Mutational analysis of a nanobody against a Thermus Roadblock/LAMTOR2 domain-containing protein

The target is a Roadblock/LAMTOR2 domain-containing protein from Thermus: MVGAEAIEALGREILEALKRRTGAEGEGYVLWGLTPAELITSLTGLAKEVPALVPRLPLYAERIRQGGFTLLVLLVGQEGEVYLVGTEAPLELLPRGVA

The starting nanobody, numbered sequentially rather than by an antibody scheme, is: QVQLVESGGGLVQAGDSLRLSCAASGRTFSDYYMGWFRQALGKEREFVAVISWSGGSTYYTDSVKGRFTISRDNAKNTVYLQMNSLKPEDTAVYYCARITAGFVSERGYKFEADYWGQGTQVTVSS

Here is the predicted structure of the unmutated complex.
């Protein structure tokens, strides 16, 4: 199973597990990028729609870079709490350019 | 280097159909989601349609669902937008784009691109 739709499916599984673990009610987001930098771009774009993320952006960007994450799952609670799981998706799940 | 070249735009009347094509250079076309965006005069560029690398998943903005169909031919490095039942509000410059990131939620989808074509004008008169 390869490609970006496989990444979306993995992200949804993680989101459901996160909802069960935390018990939090809120809106879930699955973000992906071909590289950590592109994932950060996606997160920055989401923050325009989810103000609770704005003060957290520098920390989350650093975590994404250090962890090499290309998949990020967020659950944003009704009181602005943010639960986050990042992972580097397996190479076969990400489309890649030459080199 | 990636180049994306759109074609197939033109002047049509409301109710007509039009098919846009986007030829991509490079050997990695099949590794990417591809998309169509549009920008009407005085408006921000908006997402129209995105297709997964295999063609197994497609995503559309609400205003075009049921009327537009995105497809791809990986052997020809080409993505298509079949536009049926065109309306004056579909008038815009249509851009082909290579998709590198996105997010999904219960409210919808948003996609990010790293390369864009020059655009092709679609004008729908009443």

All structures and binding outcomes here are predicted, not measured.

The first variant changes binder glycine 102 to alanine. In the starting design, the initial baseline, this CDR3 residue hydrogen-bonds through its backbone to target Ser42 and the backbone of target Trp32. The predicted effect on binding is unfavorable. No reliable bound arrangement emerges, possibly because the added methyl group has little room beside the target strand.

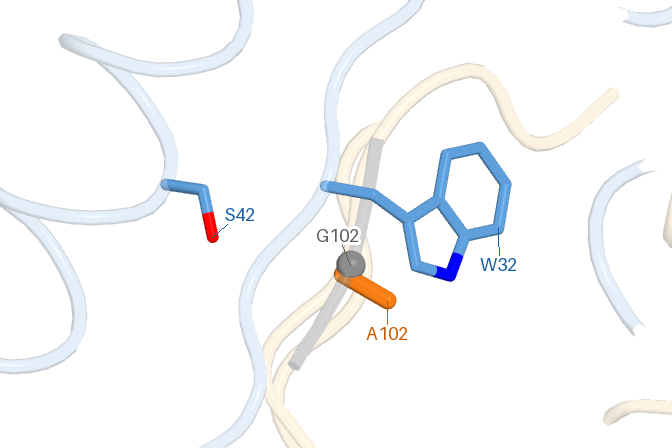
Glycine 102 (gray) to alanine (orange) is shown with target Trp32 and Ser42 (blue). Dashes in these pictures mark polar contacts in a single prediction; some don't hold up in repeat predictions, and the text doesn't count them.

The next variant combines threonine 28 to methionine in CDR1 with alanine 101 to serine in CDR3. Thr28 grazes target Arg96, and Ala101 rests against target Glu38. One would expect this variant to bind about as tightly as the baseline, which is retained. Met28 makes no consistent contact, while Ser101 keeps the Glu38 contact and hydrogen-bonds to its backbone, without evident net benefit.

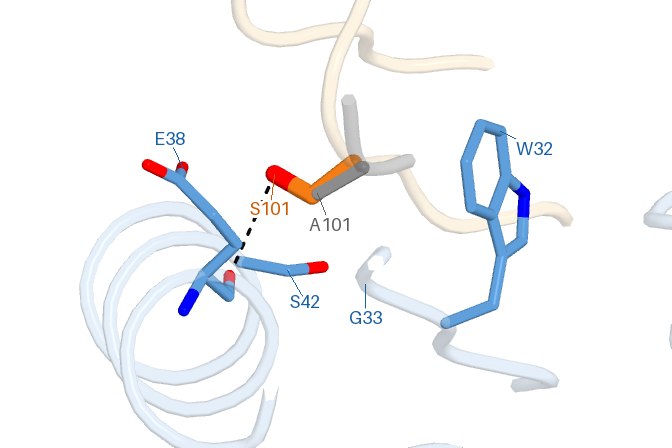
Alanine 101 to serine is shown with target Trp32, Gly33, Glu38 and Ser42.

Mutating threonine 100 to glycine removes a CDR3 side chain that lies against target Leu34 and Glu38, at a residue whose backbone pairs with Leu34. The binder is predicted to stick less tightly. Its placement becomes uncertain, plausibly through lost packing and a more flexible loop.

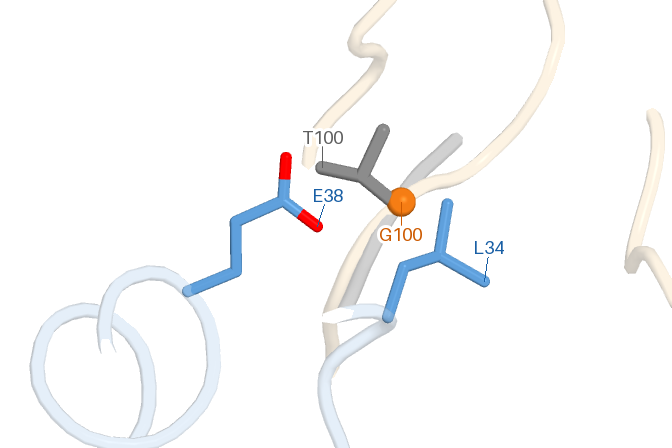
Threonine 100 to glycine is shown with target Leu34 and Glu38.

In CDR2, serine 57 to isoleucine replaces a residue in marginal contact with target Glu5. Once this mutation is made, the modelled grip is looser than the baseline's. No dependable complex results, and so light an original contact does not explain the loss.

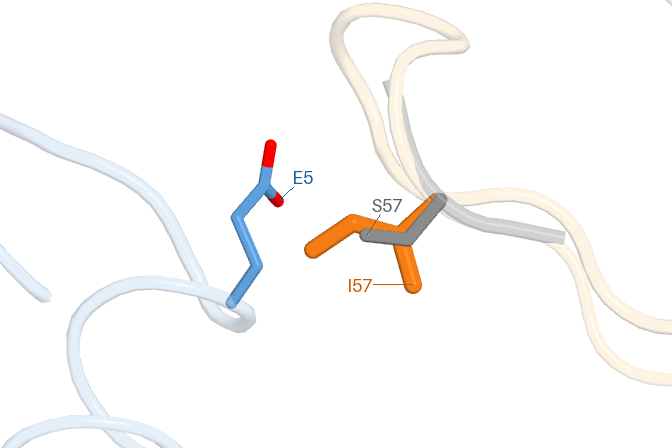
Serine 57 to isoleucine is overlaid on the earlier design's pose beside target Glu5.

Isoleucine 99 to tryptophan and alanine 101 to tyrosine together enlarge CDR3 residues that touch target Trp32 and Glu38, respectively. The computed verdict is strongly unfavorable. The binder cannot be placed with confidence. The rings may crowd the loop away from the target, although neither mutation can be blamed individually.

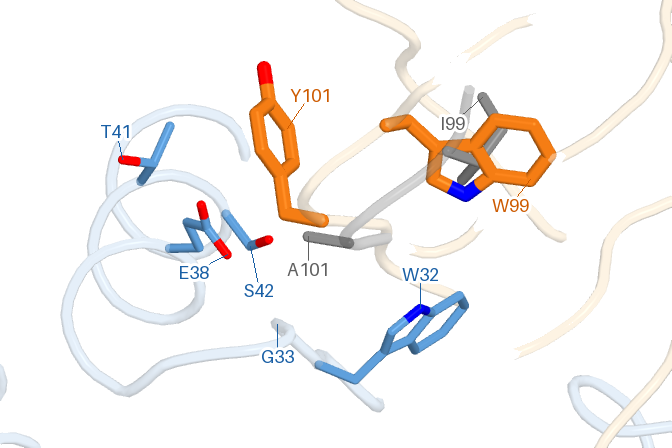
Isoleucine 99 to tryptophan and alanine 101 to tyrosine are shown with target Trp32, Glu38 and Ser42.

Another CDR3 variant pairs valine 104 to phenylalanine with lysine 110 to arginine. Val104 meets target Val30 through packing and backbone hydrogen bonding, and Lys110 forms a salt bridge with target Glu49. Tighter binding is expected, and both mutations enter the baseline. The backbone bond and salt bridge persist, while this model loses the Val30 packing and that of binder Arg107 against target Glu27. These contacts do not explain the gain or identify the mutation responsible.

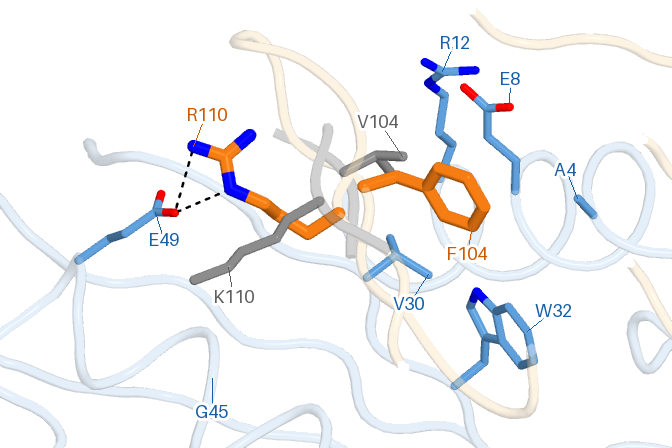
Valine 104 to phenylalanine and lysine 110 to arginine are shown with target Glu8, Arg12, Val30 and Glu49.

Glycine 102 to proline alters the binder residue whose backbone bonds to target Trp32 and Ser42. The mutation is predicted to make the binder stick far less tightly. No credible pose is found. Proline lacks an amide hydrogen and restricts the backbone, so it probably disrupts pairing with the target strand.

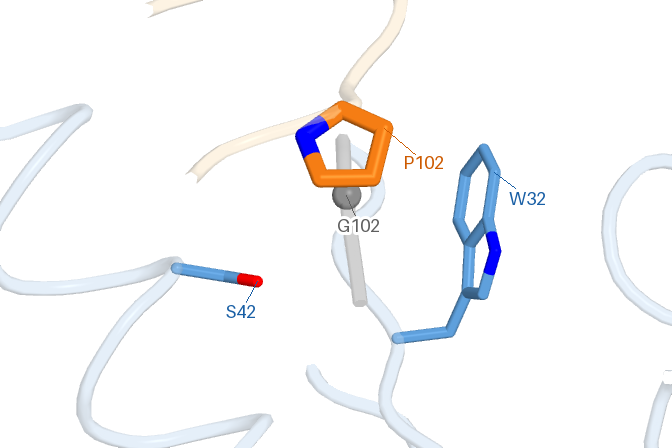
Glycine 102 to proline is shown with target Trp32 and Ser42.

Glycine 102 to leucine places a branched side chain at the same contact with target Trp32 and Ser42. The computed grip is much looser than the baseline's. The complex is again poorly defined. Because leucine retains its amide hydrogen, bulk is the likelier cause.

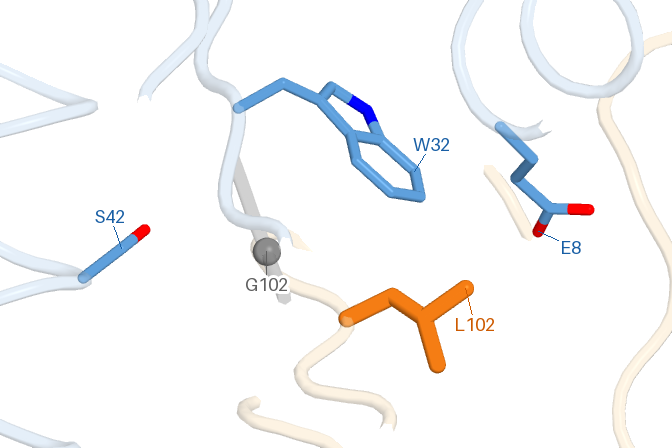
Glycine 102 to leucine is shown with target Glu8, Trp32 and Ser42.

Aspartate 31 to serine removes a charge from CDR1, where the residue skims the target loop at Pro95, Arg96 and Gly97. The predicted effect is neutral, and Asp31 stays. Ser31 hydrogen-bonds to the Arg96 backbone, and binder Arg107 regains its packing against target Glu27. The new bond may do little more than replace one with water.

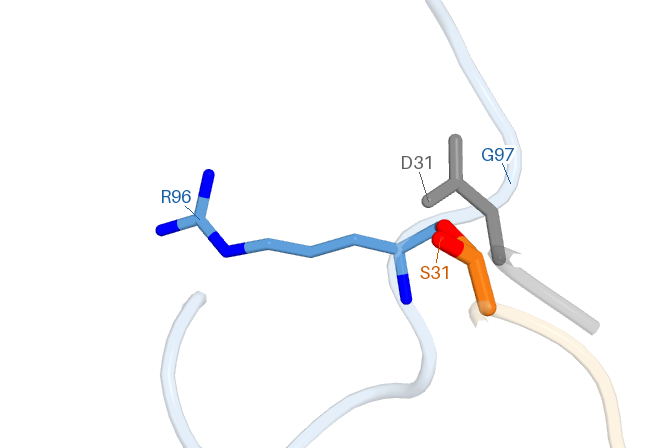
Aspartate 31 to serine is shown with target Arg96 and Gly97.

Phenylalanine 103 to tryptophan enlarges a CDR3 ring seated against target Leu31 and Leu46. One would expect this variant to bind more tightly, and it becomes the baseline. Trp103 keeps those contacts and also reaches target Tyr29 and Glu49. The indole probably covers the largely hydrophobic surface between strand and helix more completely.

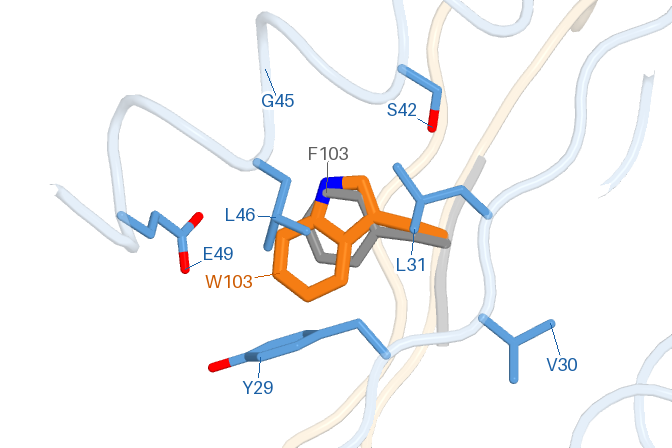
Phenylalanine 103 to tryptophan is shown with target Tyr29, Leu31, Leu46 and Glu49.

Serine 54 to arginine introduces a long, charged side chain where CDR2 lightly brushes target Val2. The binder is predicted to stick much as before, and the mutation is not adopted. Arg54 finds no stable partner on the target, suggesting that it remains in solvent.

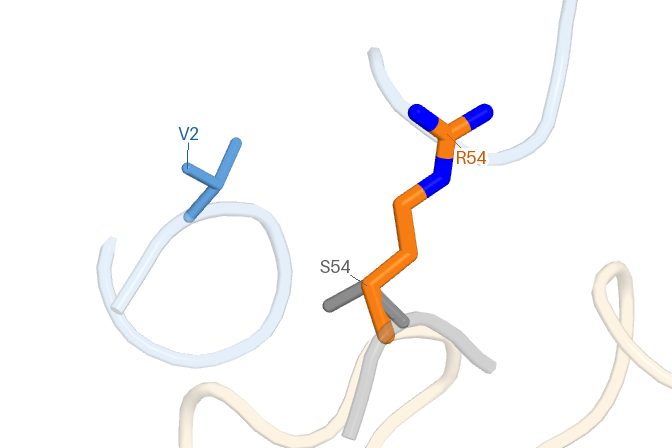
Serine 54 to arginine is shown with target Val2.

Threonine 100 to phenylalanine puts an aromatic ring at the binder position contacting target Leu34 and Glu38. With this change, the modelled grip loosens. The backbone bond to Leu34 survives, but the side chain lies against target Glu38 and Thr41 and no longer against Leu34. Since glycine also fares worse, threonine's compact, polar side chain appears well matched to this site.

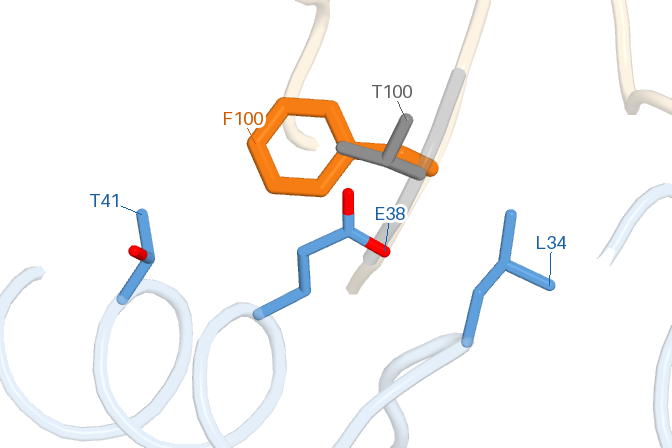
Threonine 100 to phenylalanine is shown with target Leu34, Glu38 and Thr41.

Phenylalanine 104 to glycine removes a binder ring that, in the current baseline, contacts target Glu8, Arg12 and Val30. The computed verdict is unfavorable, so Phe104 stays. Gly104 retains only the backbone bond to Val30, and new packing of binder Asp31 against target Arg96 does not compensate. A side chain here probably supplies both contact area and loop stiffness.

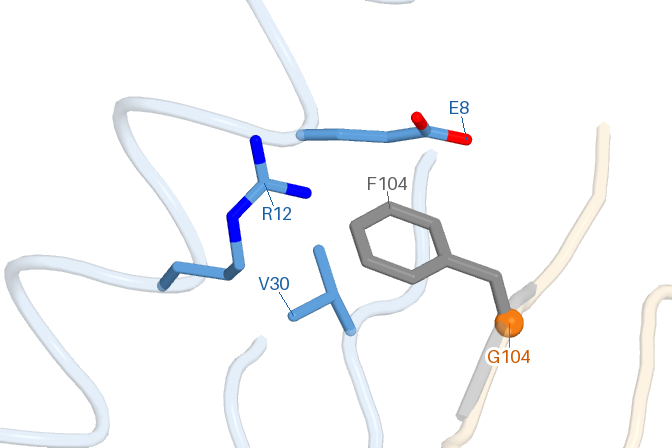
Phenylalanine 104 to glycine is shown with target Glu8, Arg12 and Val30.

Glutamate 112 to tyrosine replaces an acidic CDR3 residue resting on target Thr41. The variant is expected to bind more tightly and is carried forward. Tyr112 extends along the target helix over Thr41, Ser42 and Gly45. These small residues likely offer a shallow surface better suited to a flat ring than to a carboxylate.

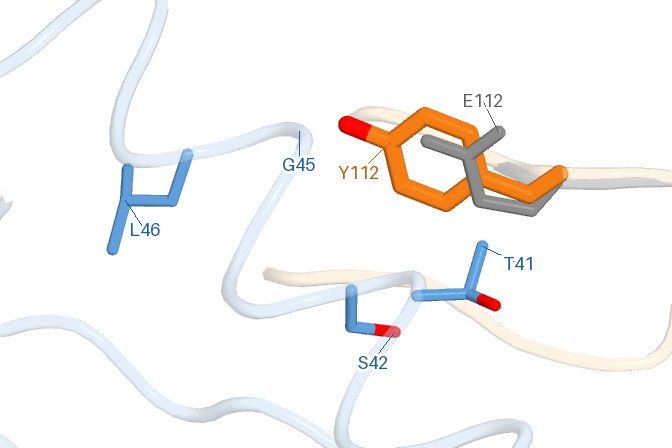
Glutamate 112 to tyrosine is shown with target Thr41, Ser42, Gly45 and Leu46.

Glycine 102 to alanine recurs on this baseline, where the binder glycine still bonds to target Trp32 and Ser42. The binder is predicted to stick about as tightly as before, and Gly102 is retained. Ala102 keeps the backbone bond to Trp32 and rests against that residue, but the Ser42 bond disappears, as does packing of binder Ile99 and Phe111 against target Trp32. The strengthened interface may absorb a small distortion that the starting design cannot.

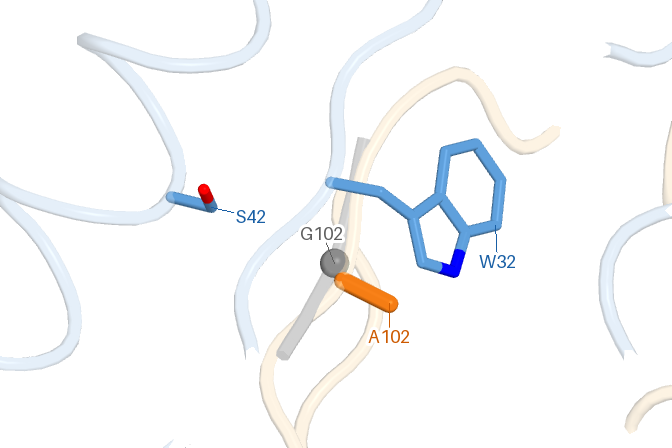
Glycine 102 to alanine is shown with target Trp32 and Ser42.

Serine 105 to alanine removes the hydroxyl from a CDR3 residue adjoining target Tyr29. The predicted grip is about equal to that of the baseline, which stands. Ala105 preserves the Tyr29 contact, suggesting that the hydroxyl is dispensable. Elsewhere, binder Asp31 gains contact with target Gly97, and binder Phe111 loses contact with target Trp32.

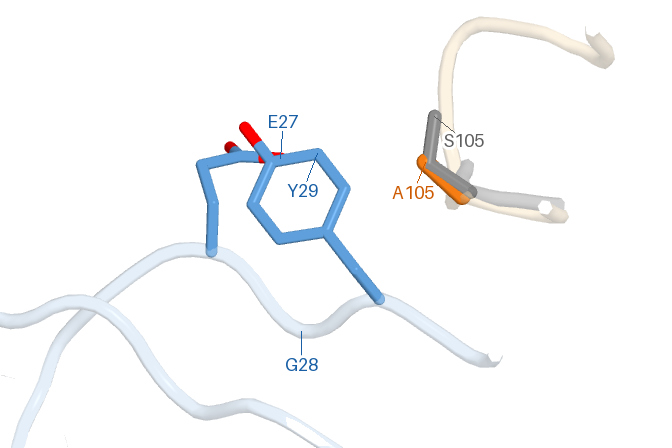
Serine 105 to alanine is shown with target Glu27, Gly28 and Tyr29.

The best design carries phenylalanine 103 to tryptophan, valine 104 to phenylalanine, lysine 110 to arginine and glutamate 112 to tyrosine. Its interface is confidently modelled, and it is predicted to bind far better than the starting nanobody.

Its sequence is: QVQLVESGGGLVQAGDSLRLSCAASGRTFSDYYMGWFRQALGKEREFVAVISWSGGSTYYTDSVKGRFTISRDNAKNTVYLQMNSLKPEDTAVYYCARITAGWFSERGYRFYADYWGQGTQVTVSS

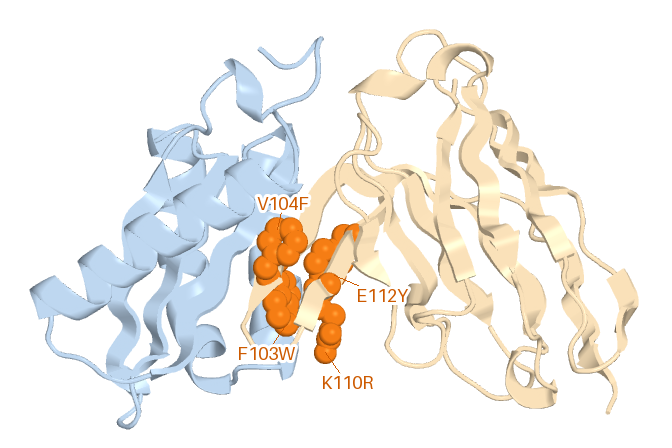
The final complex shows the target in pale blue, the binder in pale orange and the mutated side chains as orange spheres.

The predictions favor a CDR3 that pairs with the target strand, joining the backbones of binder residues 100, 102 and 104 to those of target Leu34, Trp32 and Val30. Threonine suits position 100, and glycine is safest at 102, where tolerance of alanine depends on the surrounding sequence. The clearest predicted gains come from aromatic binder residues: Trp103 between target Leu31 and Leu46, and Tyr112 along the target helix from Thr41 to Gly45. Phe104 and Arg110, the latter facing target Glu49, are favored as a pair, with their separate shares unresolved.

The predictions disfavor proline or leucine at binder position 102, glycine at 100 or 104, phenylalanine at 100, isoleucine at 57, and large rings at 99 and 101 together. The mutations tested at 31, 54 and 105, and the combination of Met28 with Ser101, make little predicted difference, even where they add a hydrogen bond.